Designing a minibinder for an ASCH domain protein from Pyramidobacter

Our target is an ASCH domain-containing protein from Pyramidobacter, and the sequence shown may cover just one domain. The site spans helices, strands and loops, with aromatic side chains set among many charged ones, mostly glutamates.

Target sequence: MKALSVRQPYAWFIESGEKEVEYRTWKTDYRGDLLICASTNREPGIVEEFGVEGMKQCPAGVAVCVATLADIQPTEGIWGWILKNPRPVEYFPVKGKLHLFEVDDGLIRFSERRCKTPTELEQEPEFD

Starting binder: MTPEELYEALERLARREFSDEEDIELAIRLAREAIEEILAEGGLSEEEIMQRLADRMWMIEKGIRRRRRGLPMFRFLR

The predicted pose of the binder on its target:
């Protein structure tokens, strides 16, 4: 399956369905299912913003979901990748690349995991 | 790509996503701060810098929309 590396928390936002547009500076002719792989480096501040429970939704260095790349649209000098139908997968280690790469389909198992969404967690008390 | 070219692209994106001048000015200010922060890290390739900024821009847009609904801005954007 073609795969794309995405930093956390953005991979979590994709998995939850809250991030339907992935911005990239490059495009592809590929359309279809795309394995979303959380990169090894996260944005700073996930715990401060989303708490320990939010950090649990933000594993690094693993595949997290499959989403359908339905279209790519030019958006003011960059490319908006339109992602639909995110489906969680059982986590497995993946070393990502900056562009599309291939992951063995035999490693991919769809999960019944129910993660808390970013919107659900932002309605909980924050820690300072 | 230069930081100035990045600013111009992000400004055009903000004006496409928002019509309120206050929201547009906020998006541009937060994008400028993000560019400066990312460049200050050092050791990043140009493509890595661009992707970090693209991710941050999406988060900025989401944060501004949340604020218009009465929700707090994301802490790392305050």
């Amino acid at each position: 399956m073609k795969a794309l590396s995405v930093r956390q928390p953005y991979a979590w936002f994709i998995e939850s369905g809250e991030k339907e547009v992935e911005y990239r500076t490059w495009k592809t002719d590929y359309r279809g299912d795309l394995l979303i792989c959380a990169s090894t480096n996260r944005e700073p501040g996930i715990v401060e913003e989303f708490g320990v429970e939010g950090m649990k939704q933000c594993p690094a260095g693993v595949a997290v979901c499959v989403a359908t790349l339905a279209d790519i649209q030019p958006t003011e000098g960059i490319w908006g990748w339109i992602l639909k139908n995110p489906r969680p997968v059982e986590y497995f280690p993946v070393k990502g690349k900056l562009h599309l790469f291939e992951v063995d389909d035999g490693l991919i198992r769809f999960s019944e995991r129910r993660c808390k969404t970013p919107t659900e967690l932002e309605q909980e008390p924050e820690f300072d | 790509m230069t930081p100035e070219e990045l600013y111009e692209a992000l400004e055009r994106l903000a004006r496409r996503e928002f019509s309120d001048e206050e929201d547009i000015e906020l998006a541009i200010r937060l994008a400028r701060e993000a560019i400066e922060e990312i460049l200050a890290e050092g050791g990043l390739s140009e493509e890595e810098i661009m992707q970090r900024l693209a991710d941050r821009m999406w988060m900025i847009e989401k944060g501004i929309r949340r604020r218009r609904r009465g929700l707090p801005m994301f802490r790392f954007l305050r």

The binder has 78 residues and meets the target mainly through its third helix, helped by its first helix and a loop near its C-terminus. Every structure and outcome here is a computer prediction, with nothing measured at the bench. Each candidate is built on the best design so far, the current lead, and compared with it.

We begin in the binder's third helix with p.Gln51Trp, which ranks lower than the starting design. The glutamine hydrogen-bonds to the backbone of target Tyr23 and rests against target Arg24. Tryptophan reaches further, to the target's Ser5, Val6, Arg7 and Leu98, and bonds to its Glu22. However, binder Trp58 and Glu61 both lose interactions with target Tyr23, so the bulky ring may be dislodging its own helix.

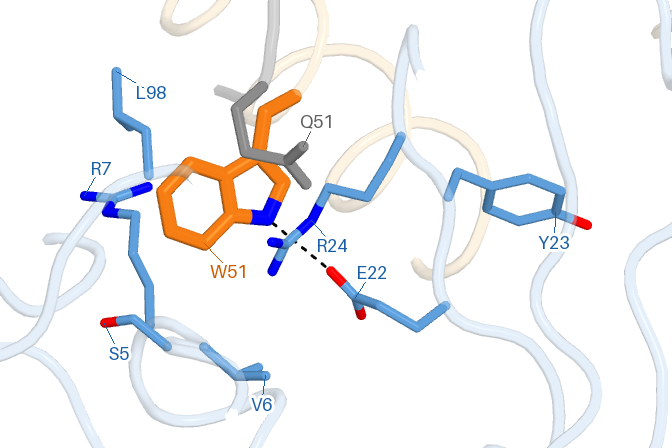
The edit p.Gln51Trp near target Arg7, Glu22, Tyr23 and Arg24, with the old side chain gray, the new one orange and target residues blue. Only one of the repeated predictions is pictured each time, with dashes for its possible hydrogen bonds; the text goes by what most predictions agree on, which may be fewer bonds.

In the first helix, p.Arg12Lys leaves the ranking essentially unchanged. Lysine still lies against target Glu76 but lacks arginine's salt bridge to it, which suggests that this charge pair contributes little.

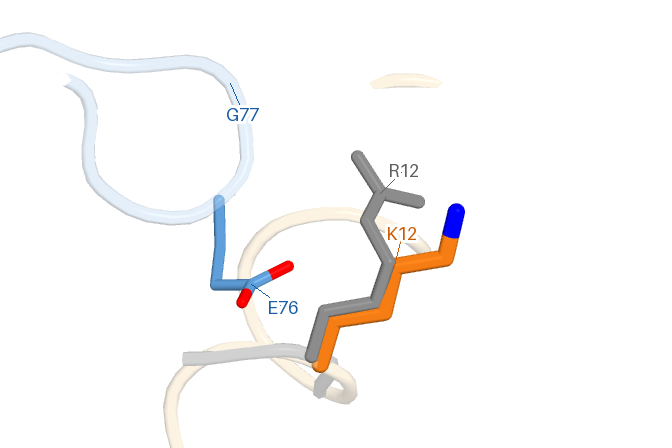
The edit p.Arg12Lys beside target Glu76 and Gly77.

With p.Asp55His, the candidate ranks about level with the current lead. The aspartate sits uncomfortably near another acid, target Glu22, and histidine turns that repulsion into a hydrogen bond. Meanwhile binder Trp58 loses contact with target Tyr10 and Tyr23, perhaps cancelling the benefit.

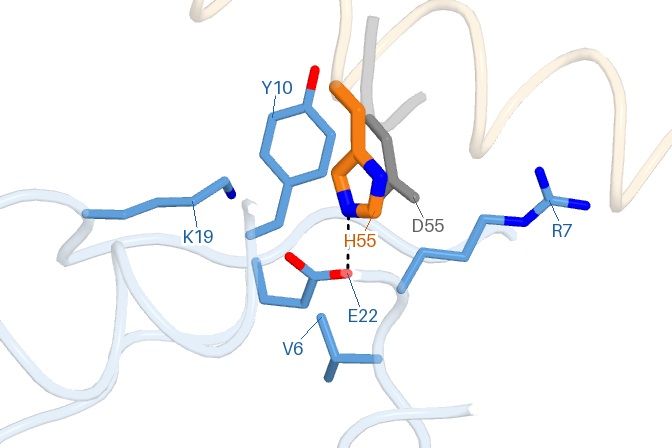
The edit p.Asp55His among target Arg7, Tyr10, Lys19 and Glu22.

Next come p.Arg52Glu, p.Trp58Gln and p.Arg75Asn together, and the model finds this candidate far less likely to bind. It cannot place the binder with confidence, so we have no new contacts to read. In the current lead, Arg52 sits near the like-charged target Arg7, Arg75 touches target Glu49, and Trp58 spreads across the target's Tyr10, Phe13, Lys19 and Tyr23. Losing that broad ring is a plausible cause, though we cannot separate the edits.

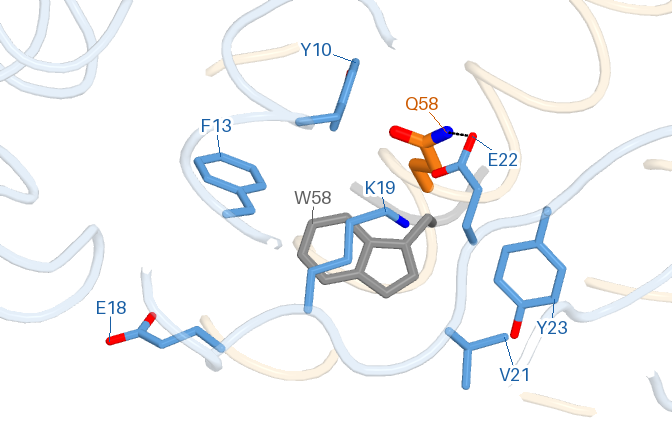
The edit p.Trp58Gln with target Tyr10, Phe13, Lys19 and Tyr23.

The combination of p.Phe18Leu, p.Glu37Ser and p.Lys62Tyr ranks higher. Binder positions 18, in a loop, and 37, in the second helix, have no consistent contact with the target before or after. At 62, tyrosine keeps lysine's contact with target Phe13 and replaces a salt bridge to target Glu18 with a hydrogen bond. A ring with a polar tip could suit this mixed surface, but the distant edits may matter too. This becomes the current lead, carrying all three edits forward.

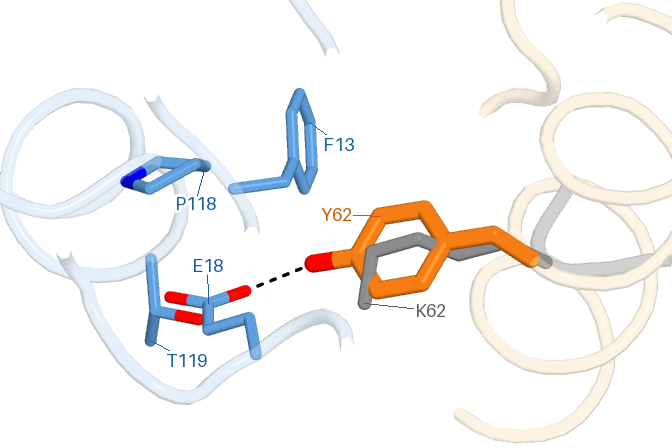
The edit p.Lys62Tyr near target Phe13, Glu18, Pro118 and Thr119.

A candidate with p.Glu47Ile, p.Gln51Glu and p.Phe74Gln ranks worse. Isoleucine cannot keep binder Glu47's hydrogen bond to target His99 and only grazes target Thr25. The new glutamate at 51 bonds to target Trp26 in place of the Tyr23 backbone, while binder Gln74 stays against target Glu49. The disturbed polar contacts early in the third helix offer one possible explanation.

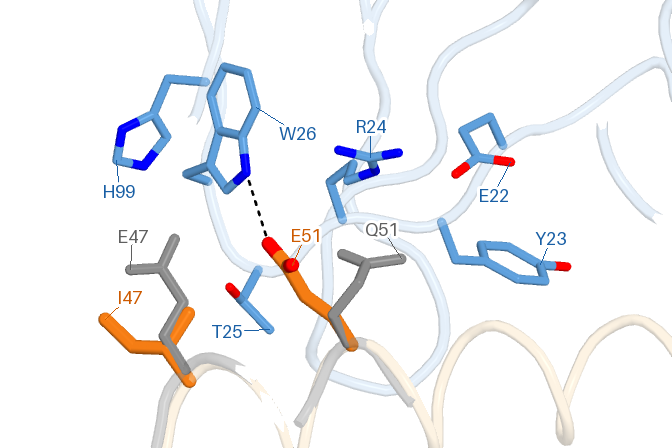
The edits p.Gln51Glu and p.Glu47Ile near target Tyr23, Arg24, Thr25, Trp26 and His99.

Combining p.Gln51Ser, p.Arg66Leu and p.Arg75Glu also gives a lower rank. The short serine falls out of contact, and leucine gives up binder Arg66's salt bridge with target Glu122. Position 75 keeps its hydrogen bond to target Glu49, since it uses the binder's backbone. Removing two positive charges and adding a negative one may be a poor match for this acidic stretch of the target.

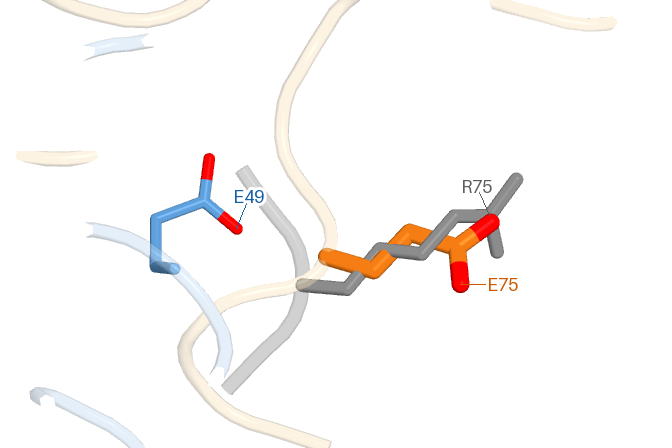
The edit p.Arg75Glu beside target Glu49.

Back in the third helix, p.Met59Phe makes the binder more likely to bind, by the model. Methionine lies against target Tyr10 and Phe13, whereas phenylalanine keeps Tyr10 and trades Phe13 for the target's Ile46 and Phe50. A flat, rigid ring probably fits this hydrophobic patch better than a flexible chain. Elsewhere, binder Met50 reaches target Thr25, and binder Arg16 takes over from Arg12 in the salt bridge to target Glu76. The edit stands alone, so it earns the credit and joins the current lead.

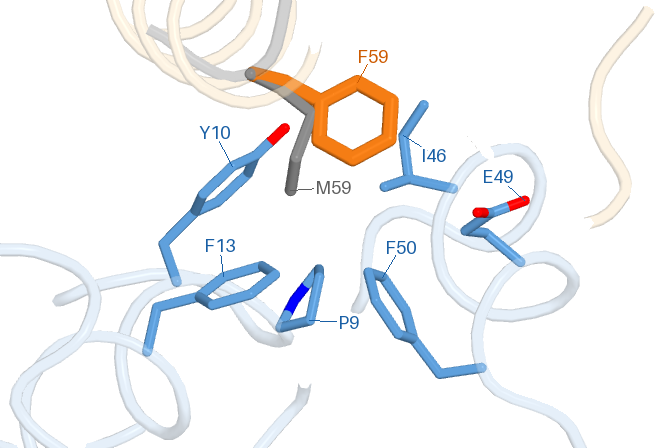
The edit p.Met59Phe among target Tyr10, Phe13, Ile46 and Phe50.

In the binder's C-terminal loop, p.Leu71His ranks lower. Either side chain merely brushes target Glu122, so the local contacts do not explain the result. The binder does settle differently, with its Met50 leaving target Thr25 and its Met57 leaving target Tyr23 and Glu76.

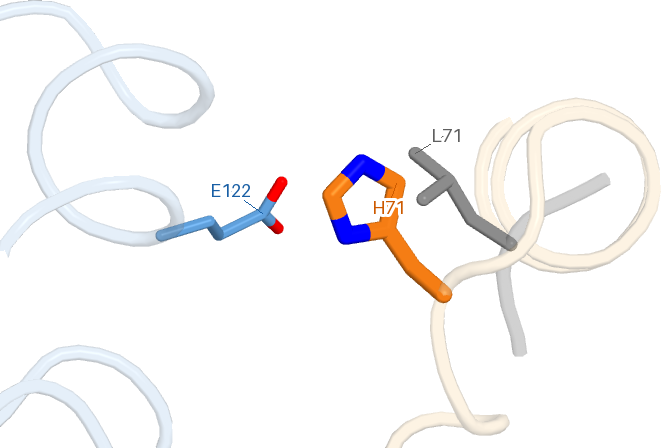
The edit p.Leu71His beside target Glu122.

With p.Arg52Trp, p.Tyr62Phe and p.Arg75Ile, the candidate ranks much worse. Tryptophan removes the like-charge pairing with target Arg7 and adds contact with target Asn41. But where binder Tyr62 now rests on the target's Phe13, Glu18 and Phe50, phenylalanine only skims its Glu18 and Pro118. Isoleucine also loses binder Arg75's hydrogen bond to the backbone of target Leu121. Either loss could contribute, and relieving a repulsion is evidently not enough to rescue this set.

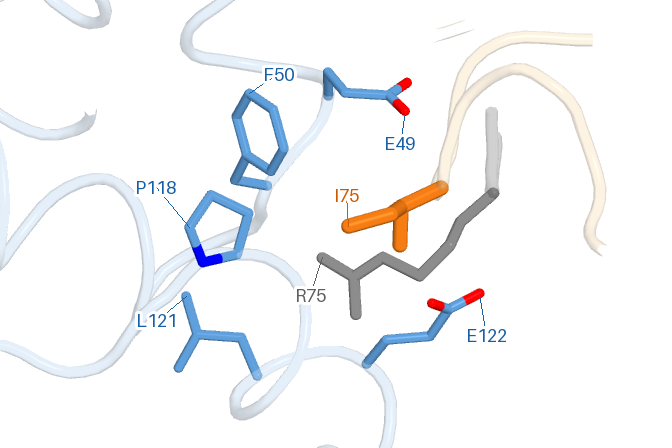
The edit p.Arg75Ile near target Glu49, Phe50, Leu121 and Glu122.

The edits p.Met1Ile, p.Gln51Pro and p.Leu77Asn together rank far below the current lead. The binder's first residue loses its contact with target Gly77, and asparagine gives up binder Leu77's backbone hydrogen bond to target Glu49. Proline touches target Tyr23 but makes neither of glutamine's hydrogen bonds, to Tyr23 and Arg24. It also lacks the backbone amide hydrogen that a helix relies on, so distortion of the third helix is a reasonable suspicion.

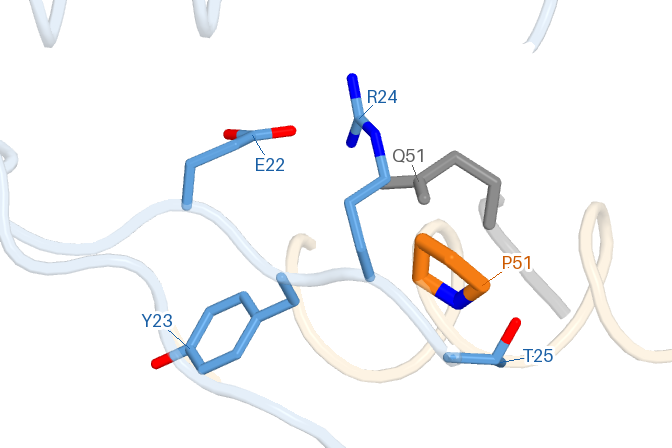
The edit p.Gln51Pro near target Glu22, Tyr23, Arg24 and Thr25.

Now take p.Arg16Leu, p.Tyr62Arg and p.Leu77Val, a set the model considers less likely to bind. Leucine exchanges the salt bridge to target Glu76 for contact with target Tyr23 and Thr75, and valine loses the backbone bond to target Glu49. Arginine at 62 keeps target Phe13, loses Phe50, and forms salt bridges with the target's Glu18 and Glu122. Those new charge pairs apparently fail to offset the losses.

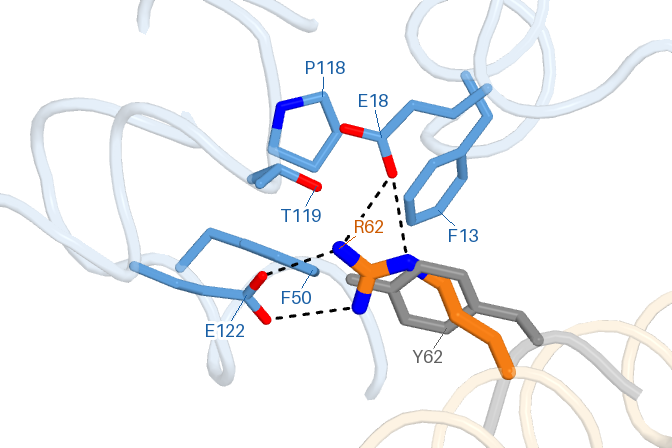
The edit p.Tyr62Arg among target Phe13, Glu18, Phe50 and Glu122.

On its own, p.Gln51Ala ranks about the same as the current lead. Alanine gives up the hydrogen bonds to target Tyr23 and Arg24 and makes no lasting contact in their place. Those bonds therefore seem dispensable, or are balanced by alanine's preference for helices. This also warns us against blaming the earlier serine, glutamate and proline candidates simply on losing glutamine's contacts.

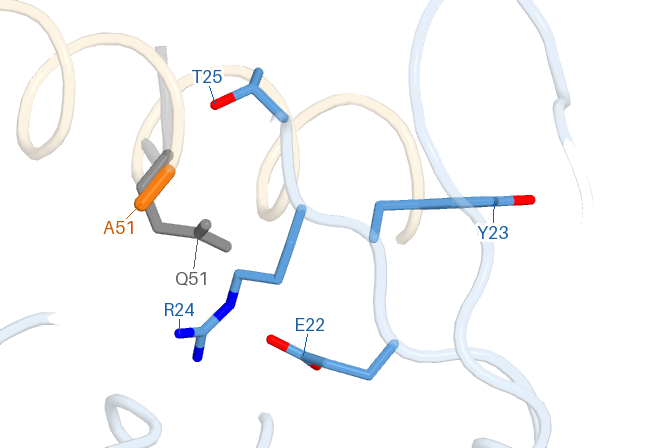
The edit p.Gln51Ala near target Tyr23 and Arg24.

The single edit p.Trp58Leu ranks far lower. Tryptophan spans the target's Tyr10, Phe13, Glu18, Lys19 and Tyr23, while leucine reaches only the tyrosines. Binder Arg75 also loses its hold on target Leu121 and Glu122. Being hydrophobic seems insufficient here, and the breadth of the indole ring probably matters. That agrees with the steep fall of the earlier candidate that had glutamine at this position.

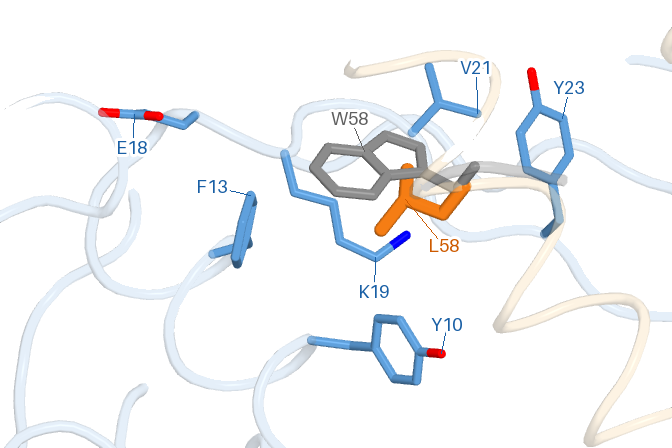
The edit p.Trp58Leu with target Tyr10, Phe13, Glu18, Lys19 and Tyr23.

In the second helix, p.Ala31Gly ranks worse. Neither residue engages the target, yet the binder moves, losing the salt bridge from its Arg16 to target Glu76 and the contact from its Met57 to target Tyr23. Glycine tends to destabilize helices, so the effect may travel through the binder's own fold.

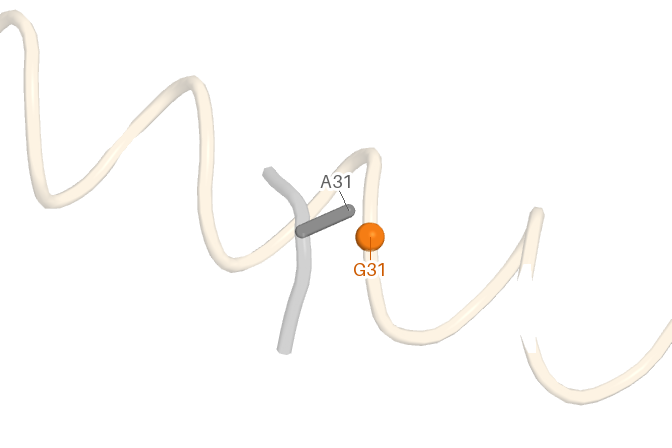
The edit p.Ala31Gly, with no target residue close enough to be drawn.

For p.Arg56Asn, the rank hardly moves. The binder's salt bridge with target Glu43 becomes a hydrogen bond to the same residue. A neutral polar partner appears to serve this loop glutamate about as well as a charged one.

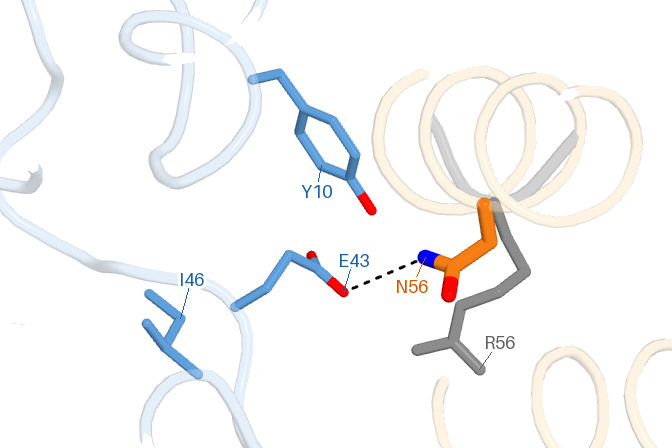
The edit p.Arg56Asn near target Tyr10, Glu43 and Ile46.

Together, p.Ala54Trp, p.Arg56Glu and p.Met57Arg make the candidate much less likely to bind, by the model. Tryptophan extends from alanine's spot on target Tyr23 toward the target's Thr75, Glu76 and Ile78. Arginine at 57 forms a salt bridge with that Glu76 but gives up methionine's contacts with Tyr23 and Ile78. Glutamate at 56 turns attraction to target Glu43 into repulsion, and binder Glu61 loses its hydrogen bond to target Tyr23. Crowding and charge mismatch could both be involved.

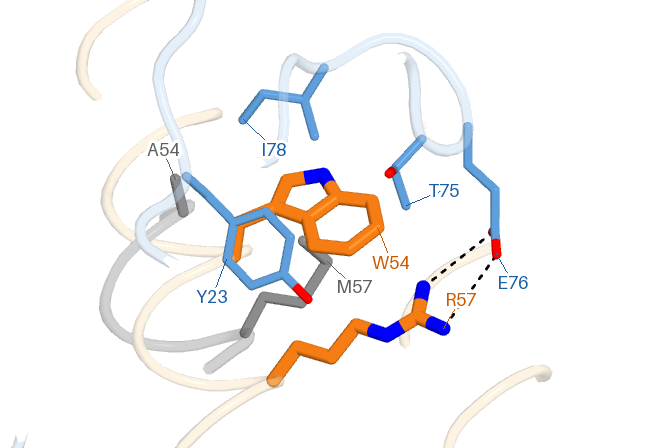
The edits p.Ala54Trp and p.Met57Arg near target Tyr23, Thr75, Glu76 and Ile78.

A candidate carrying p.Leu6Met, p.Phe59Trp and p.Glu61Leu ranks lower. Binder position 6 loses its faint contact with target Glu76 and Ile78. Tryptophan at 59 keeps target Tyr10 and Phe50 but swaps Ile46 for Phe13, and leucine at 61 touches target Tyr23 without glutamate's hydrogen bond. The binder also repositions, possibly because of the larger ring or the missing bond.

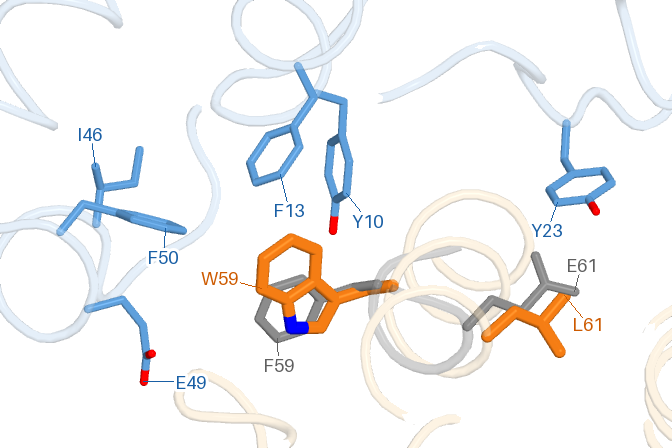
The edits p.Phe59Trp and p.Glu61Leu among target Tyr10, Phe13, Tyr23, Ile46 and Phe50.

The best design overall carries p.Phe18Leu, p.Glu37Ser, p.Lys62Tyr and p.Met59Phe. It ranks higher than the start, and its interface is predicted with confidence.

Final binder: MTPEELYEALERLARRELSDEEDIELAIRLAREAIESILAEGGLSEEEIMQRLADRMWFIEYGIRRRRRGLPMFRFLR

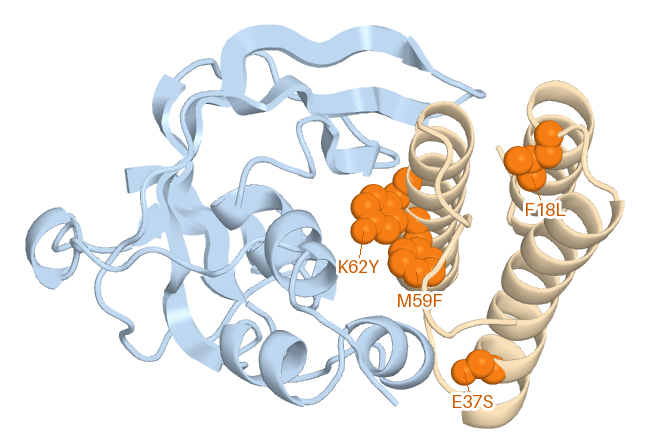
The whole final complex, with the target pale blue, the binder pale orange and the side chains that differ from the start as orange spheres.

So what does this target want? The predictions favor aromatic side chains on the binder's third helix. The clearest evidence is for tryptophan at 58, spanning target Tyr10, Phe13 and Tyr23, and phenylalanine at 59, against target Tyr10, Ile46 and Phe50. Tyrosine at 62 appears to complete the cluster, though it is only ever changed alongside other residues.

With the same caution, the predictions favor keeping binder Ala54, Met57 and Glu61 around target Tyr23, Arg66 opposite target Glu122, and the loop from 74 to 77 along target Glu49. There is more freedom at the binder's other polar positions, where lysine at 12, alanine at 51, histidine at 55 and asparagine at 56 each make little difference.

The predictions argue against shrinking binder position 58, putting tryptophan at 51, glycine at 31 or histidine at 71, and, less certainly, against proline in the third helix or new acids facing the target's glutamates. Overall, they favor well-fitted rings on intact helices over simply adding contacts or salt bridges.